Q: The target is a DUF3775 domain-containing protein from Eubacteriales.

Target sequence: MNFTDEKDYIMRMIKETIRVLFVVAFGEKYVSVELENKYEVSGKNLKDFLDMIDVGQINEAENLFLDSMDYTNKEAVMAGALFYEHINEKDNEFLTSNNYTREEVLSGFQQLLEQSGYHDLICLVKEEE

Starting minibinder: PSPAERRLARRLRLARQMLQKLQEEAHEVFTTNASLDEIESVLMLALLTRRYARVVGPAAAPELAQTLRTIERLGRLRRRARAQ

A model of the two together, with the target as the first chain:
Amino acid sequence: MNFTDEKDYIMRMIKETIRVLFVVAFGEKYVSVELENKYEVSGKNLKDFLDMIDVGQINEAENLFLDSMDYTNKEAVMAGALFYEHINEKDNEFLTSNNYTREEVLSGFQQLLEQSGYHDLICLVKEEE
Amino acid sequence: PSPAERRLARRLRLARQMLQKLQEEAHEVFTTNASLDEIESVLMLALLTRRYARVVGPAAAPELAQTLRTIERLGRLRRRARAQ
């Protein structure tokens, strides 16, 4: 079964795997809006990082976010998932014009899963044989 | 229980959680006038559920079987939506 566009496949794979992560890690009752205003790293909350993404500072936002990332902190892992979800919502033209790629979204999310100990989910974001 | 038994139980619990979520979303798509985008999103969840059920192995055979039936139904719905 093939999707309409191969890049749509990767975008959807990331999106749905993030949803699975929320179910596994936090239950379906967790509301992401609370995290946007509470999570803070380097004097910024999650919303500040999302705003950087929106103005095209994707690489800067990612570097700054990851520099302070604590993978043992459940709220930080949730914030990281929301961070990559936000980048993943951008179309390919936006990403490319800001020196970023869909493949980098995938790689960053894979690293989040690996470092946080959600190893069972890694198989979901790998290409099938 | 042994470490291997705990690992299997954890994996089976995840496969069941994914299947439950899939069934809820598939029901919504089957009972509404869902867009192609909505159908393709649920189909992706179904493919991920299938992939994970296969990783779990024989213990997840019921979950795999149900997932495969759901994929087939979603595939028919997707083809109909694309034809229009």

All structures and binding outcomes here are computed predictions, not experimental measurements.

The first mutant combines M18->I, R51->W and R78->A in the binder. How does it fare?

A: Binder M18 rests on target V20 and L124. Binder R51 forms a salt bridge with target E128 and hydrogen bonds to Y9 and the L124 and K126 backbone, while binder R78 bonds to the backbone of target N2. Predicted binding is greatly reduced. No reliable pose emerges; lost polar contacts may contribute, but no single mutation can be blamed.

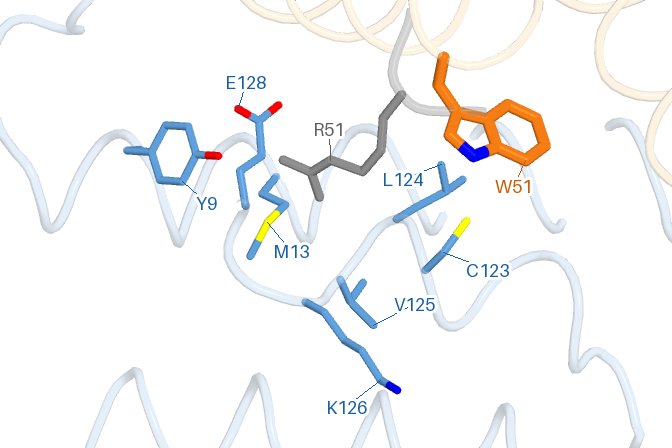
R51->W overlaid on the starting pose near target Y9, L124 and E128, with the old side chain gray, the new one orange and target residues blue. Only one of the repeated predictions is pictured each time, with dashes for its possible hydrogen bonds; only those that persist from model to model count as bonds in the text.

Q: What about Q17->R, D37->E and T70->I?

A: Binder Q17 grazes target V23 and V24, binder D37 holds target R12 through a salt bridge and a backbone hydrogen bond, and binder T70 has no lasting contact. This mutant comes out behind the start in the prediction. Its placement is too uncertain for contacts to explain why.

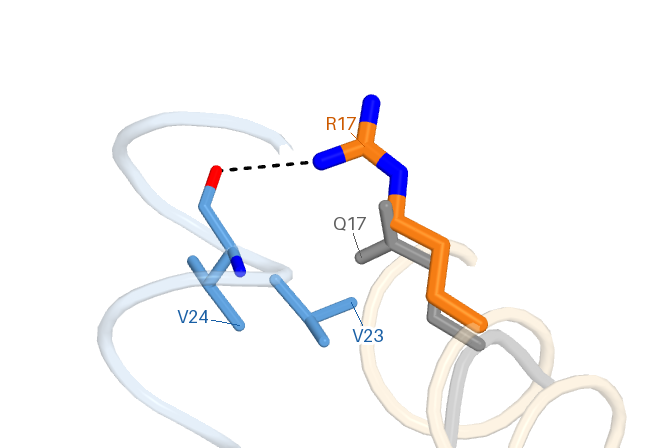
Q17->R beside target V23 and V24.

Q: What does L45->P do?

A: Binder L45, in helix 2, only brushes target E16 and V20. The mutation is predicted to impair binding severely, leaving no dependable pose. Proline cannot donate a backbone hydrogen bond, so it probably distorts the helix that carries much of the interface.

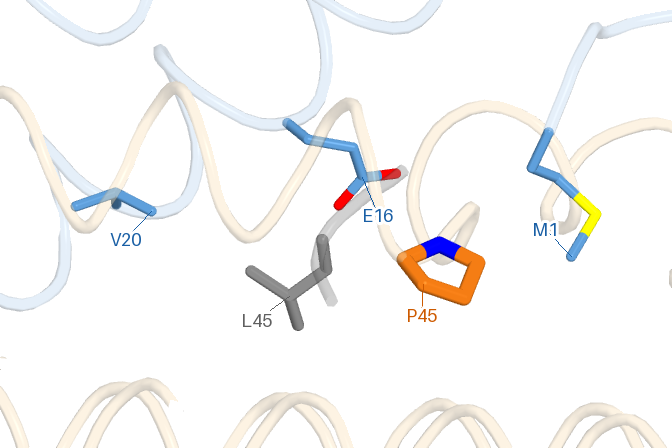
L45->P overlaid on the starting pose near target M1, E16 and V20.

Q: And S41->D, on the same helix?

A: Binder S41 hydrogen bonds to target R12. The mutation is predicted to improve binding, and this mutant becomes the current lead. The aspartate forms salt bridges with both target R12 and K15, which likely outweighs having the target's negative E16 nearby.

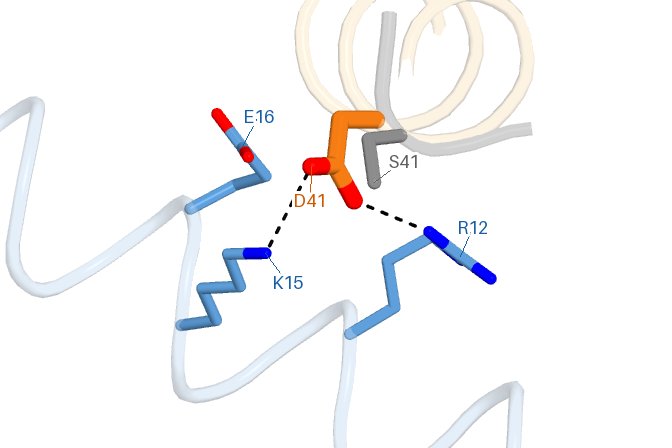
S41->D with target R12, K15 and E16.

Q: With D41 in the binder, how does E25->W compare?

A: Binder E25 pairs with target R19, though it also lies near the like-charged target E16. The mutant is far inferior by the score. It cannot be placed reliably, but tryptophan removes the charge and adds bulk, so the salt bridge was plausibly worth keeping.

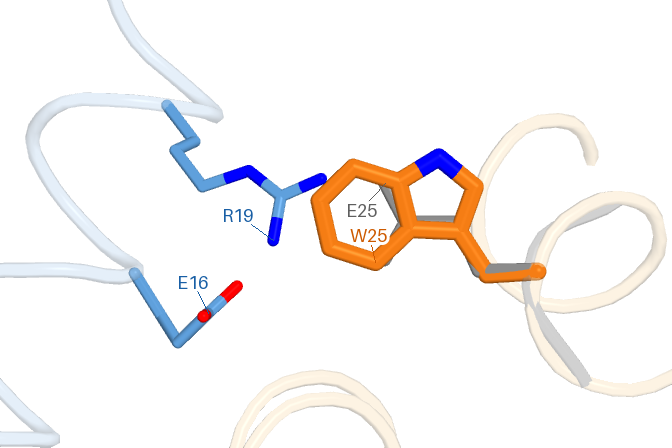
E25->W overlaid on the current lead's pose near target E16 and R19.

Q: What happens with K21->F?

A: Binder K21, in helix 1, touches target V23 and puts a positive charge near target R19. The mutation is predicted to boost binding greatly and joins the current lead. The phenylalanine lies against target R19, V20, V23 and K29. Binder Q17 also settles on target V24 and binder L47 on target Y9, although binder E40 loses its salt bridge to target R12. The ring probably relieves repulsion while covering the valines and the hydrocarbon stems of the basic residues.

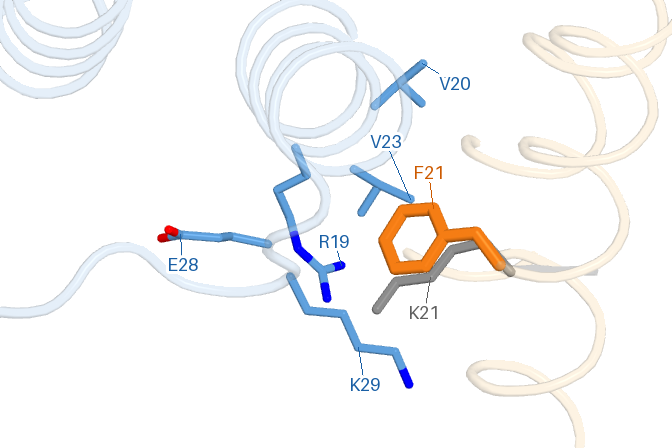
K21->F among target R19, V20, V23 and K29.

Q: How do L14->I, R51->K and Y52->M do together?

A: Binder L14 contacts target V24 and L121, binder R51 hydrogen bonds to target Y9 and the L124 backbone, and binder Y52 leans on target D120. Predicted binding is improved, so all three enter the current lead. Binder I14 now meets target V24 and D120. The lysine keeps the bond to target L124 but not Y9, the methionine also touches L124, and binder F21 loses contact with target V20. A better nonpolar fit around target L124 is possible, but the credit cannot be divided among the mutations.

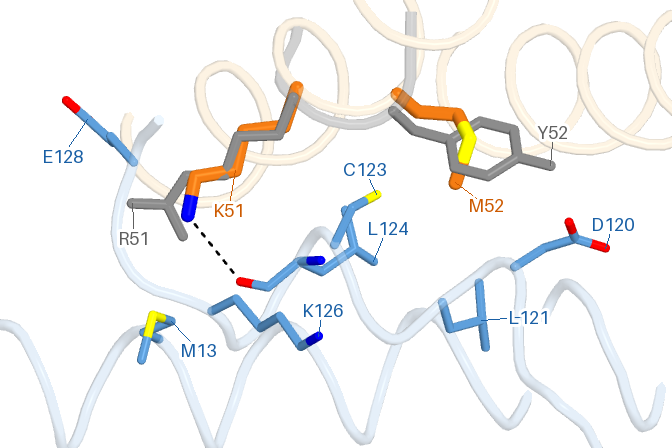
R51->K and Y52->M near target D120, C123, L124 and E128.

Q: What comes of I14->M, Q17->Y and F21->W?

A: Binder I14 touches target V24 and D120, binder Q17 shares V24, and binder F21 covers target R19, V23 and K29. The mutant comes out far behind in the prediction. On the target, the methionine adds L121, the tyrosine shifts to V23, and the tryptophan trades K29 for V20. Binder M18 also loses target L124. The larger side chains may crowd this face of helix 1, though the contacts alone do not explain so large a drop.

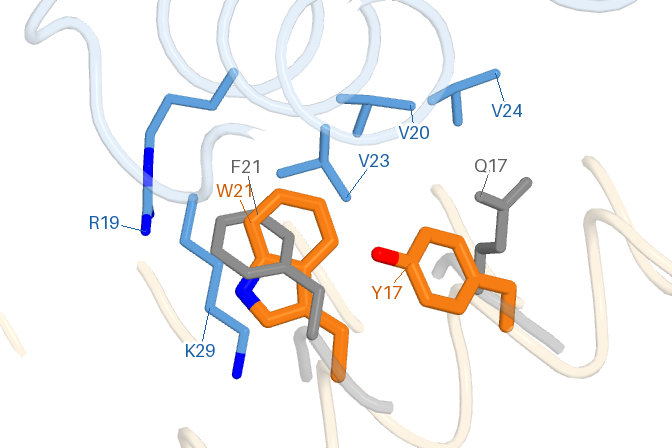
F21->W and Q17->Y with target R19, V20, V23, V24 and K29.

Q: And I14->Y alone?

A: Binder I14 sits against target V24 and D120. The mutation is predicted to diminish binding sharply. There is no trustworthy pose to inspect, but a site that accommodates leucine and isoleucine may lack room for a rigid ring with a polar tip.

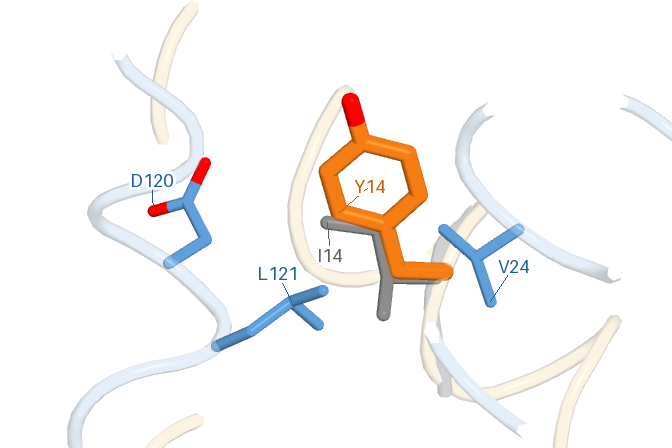
I14->Y overlaid on the current lead's pose near target V24, D120 and L121.

Q: What is the effect of R11->H?

A: Binder R11 makes a salt bridge with target D120. Predicted binding is essentially unchanged, and the current lead keeps arginine. Histidine touches and hydrogen bonds to the same aspartate, while binder M52 gains target C123. These contacts may compensate, especially as binder R10 still pairs with target D120.

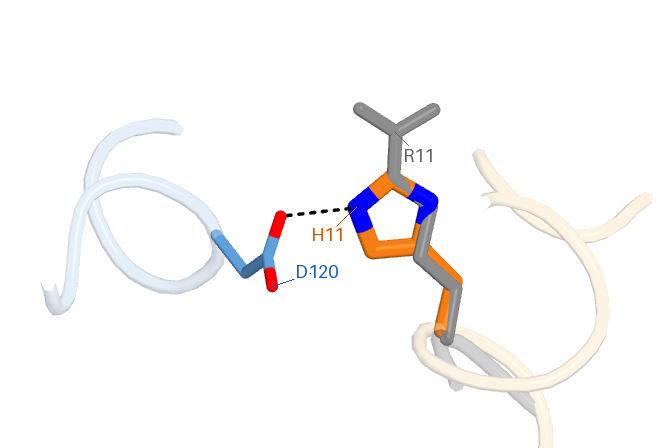
R11->H beside target D120.

Q: How about L48->F?

A: Binder L48 nestles against target E16, T17 and L124. This mutant is inferior by the score. The ring keeps those neighbors and adds target M13, but binder K51 loses its bond to the target L124 backbone, and binder L47 and V55 lose target Y9 and C123, respectively. The extra bulk seems to gain one contact at its neighbors' expense.

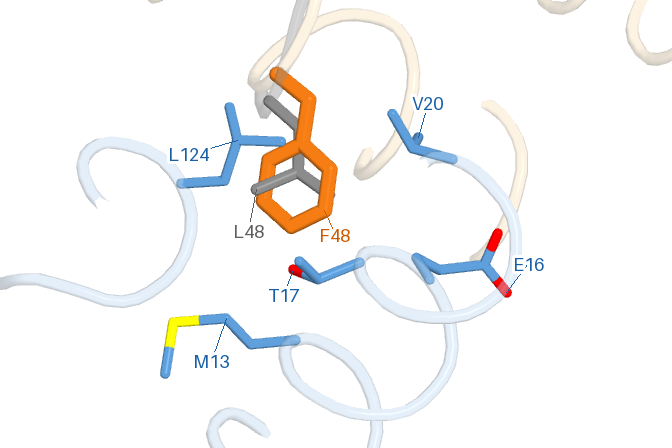
L48->F among target M13, E16, T17 and L124.

Q: Where does D37->Y land?

A: Binder D37 has a salt bridge and a backbone hydrogen bond with target R12. The mutant comes out about level in the prediction and is not adopted. Tyrosine retains the backbone bond and lies against target F3 and R12, and binder E40 also reaches F3. Added packing apparently offsets the missing charge pair.

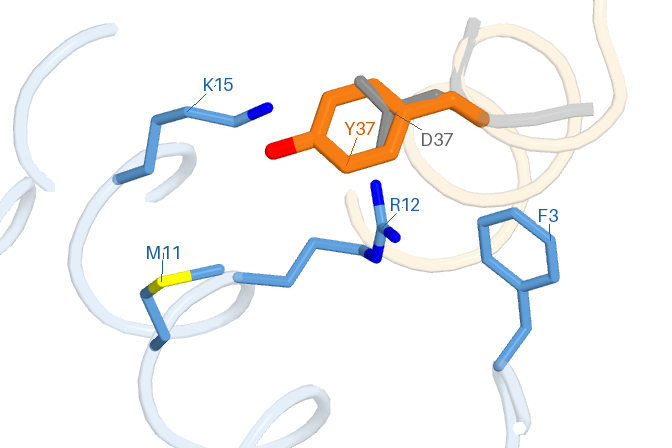
D37->Y near target F3, M11, R12 and K15.

Q: What does K51->V do?

A: Binder K51 touches target L124 and hydrogen bonds to its backbone. Predicted binding is reduced by a wide margin. The binder adopts a different pose, with the valine against target A81, E85 and F109. Valine is short and has no side-chain donor, which suggests that the bond made by lysine or arginine helps anchor the binder at its original site.

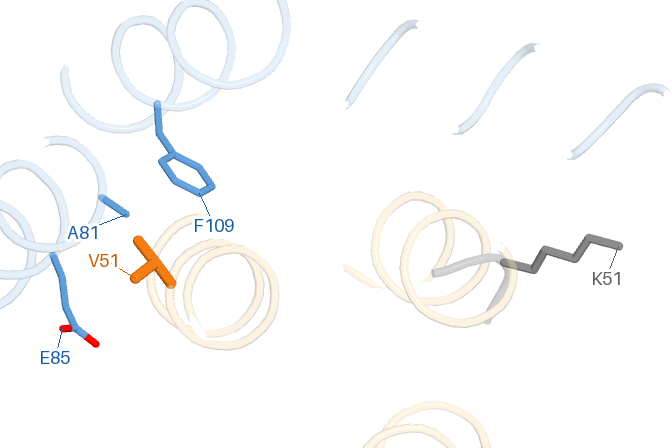
K51->V near target A81, E85 and F109, with the current lead overlaid on the mutant's pose.

Q: And E40->Q?

A: In the current lead, binder E40 rests on target R12 without a salt bridge. The two designs are about equal by the score, so glutamate stays. Glutamine keeps the contact and adds a hydrogen bond to that arginine, suggesting that a negative charge is dispensable here.

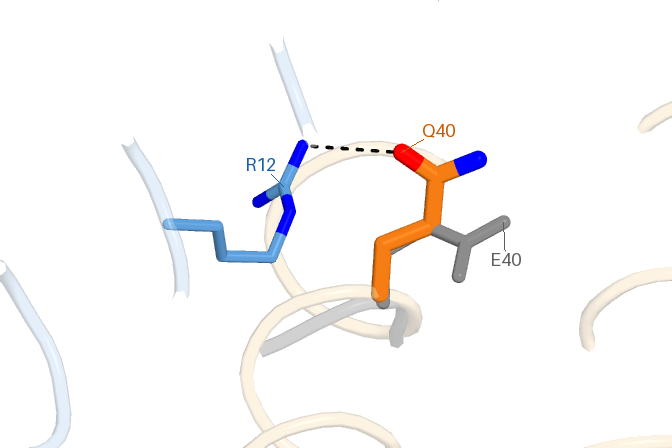
E40->Q beside target R12.

Q: How does D41->Y fare?

A: Binder D41 bridges target R12 and K15 while touching E16. The mutation is predicted to impair binding heavily. Tyrosine still touches target E16 and hydrogen bonds to R19, but both salt bridges disappear. Binder E25 also loses its pairing with target R19, and binder D37 its backbone bond to target R12. A small acid probably suits this charged network much better than a large neutral ring.

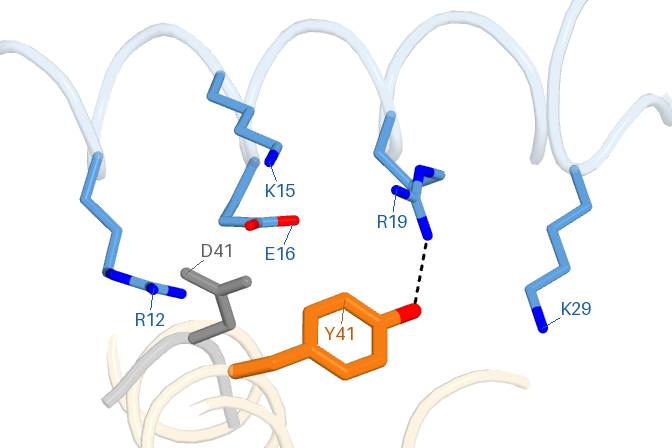
D41->Y with target R12, K15, E16 and R19.

Q: What about E40->H, M44->D and L48->A together?

A: Binder E40 touches target R12, binder M44 spans target Y9, R12, M13 and E16, and binder L48 meets target E16, T17 and L124. In the prediction, this mutant falls far behind. The histidine makes no stable contact, and the alanine hardly reaches the target. The new aspartate pairs with target R12, but binder D37 and D41 lose their own salt bridges to it. Stripping nonpolar packing from the middle of the interface is a likely cause, though the mutations are not tested separately.

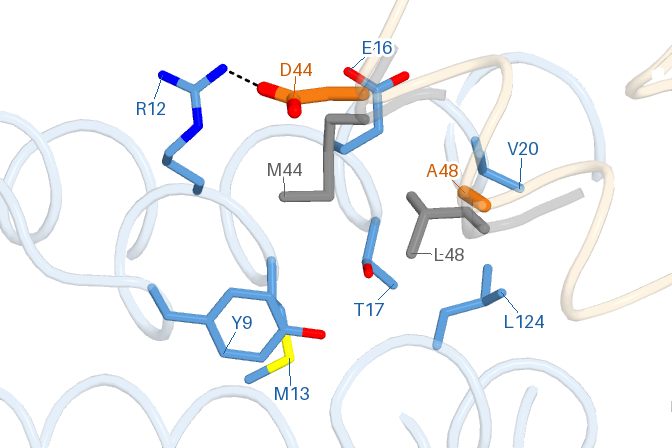
M44->D and L48->A near target Y9, R12, M13, E16, T17 and L124.

Q: What happens with Q66->E?

A: Binder Q66, in helix 3, has no persistent contact with the target. Predicted binding is about the same, and the current lead stands. Glutamate does not engage the target either, which probably explains why the added charge matters little.

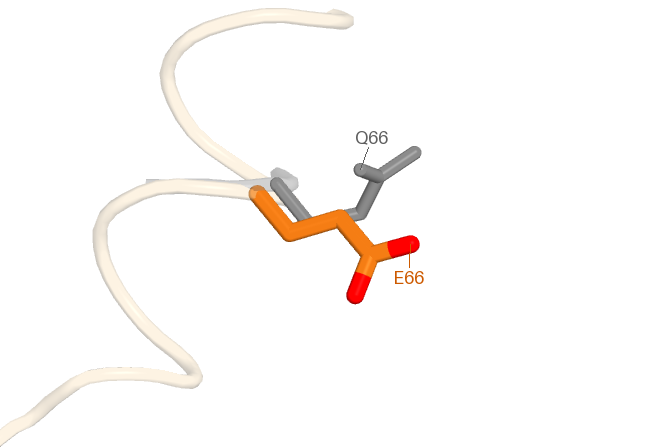
Q66->E, with no target residue close enough to be drawn.

Q: Which design is best overall?

A: It is the one carrying L14->I, K21->F, S41->D, R51->K and Y52->M. Its predicted binding is greatly improved over the start, and its interface is modelled with confidence.

Final sequence: PSPAERRLARRLRIARQMLQFLQEEAHEVFTTNASLDEIEDVLMLALLTRKMARVVGPAAAPELAQTLRTIERLGRLRRRARAQ

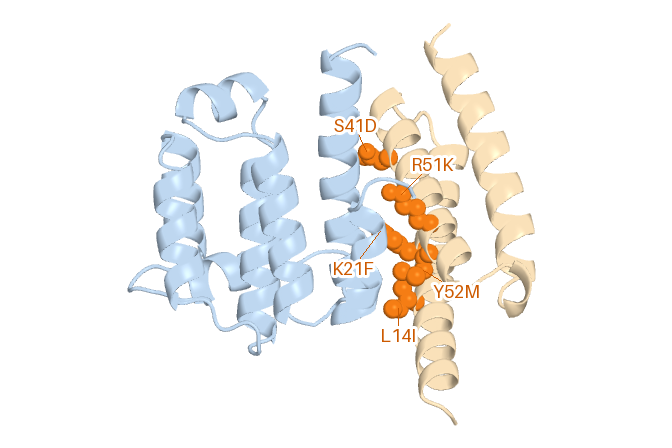
The whole final complex, with the target pale blue, the binder pale orange and side chains that differ from the start as orange spheres.

Q: What does this target want from a binder?

A: The predictions favor well-fitted nonpolar side chains on helices 1 and 2, bordered by complementary charges. On helix 1, that means phenylalanine at 21 against target R19, V23 and K29, and an aliphatic residue such as isoleucine at 14 against target V24. On helix 2, leucine is preferred at 48. Binder M18 and M52 cover target L124 and binder M44 covers target Y9 and M13, though their individual contributions are not isolated.

Among polar contacts, the predictions favor aspartate at binder 41 for target R12 and K15, glutamate at binder 25 for target R19, and a long hydrogen bond donor such as lysine at binder 51 for the target L124 backbone. Binder R10 and R11 meet target D120. There is some latitude in the binder, with histidine tolerated at 11, tyrosine at 37, glutamine at 40 and glutamate at 66.

The predictions argue against proline within helix 2, a positive charge at binder 21, aromatic bulk at 14, 25, 41 or 48, and a short nonpolar residue at 51. They also disfavor enlarging several helix 1 side chains at once, or giving up the nonpolar packing at 44 and 48 together.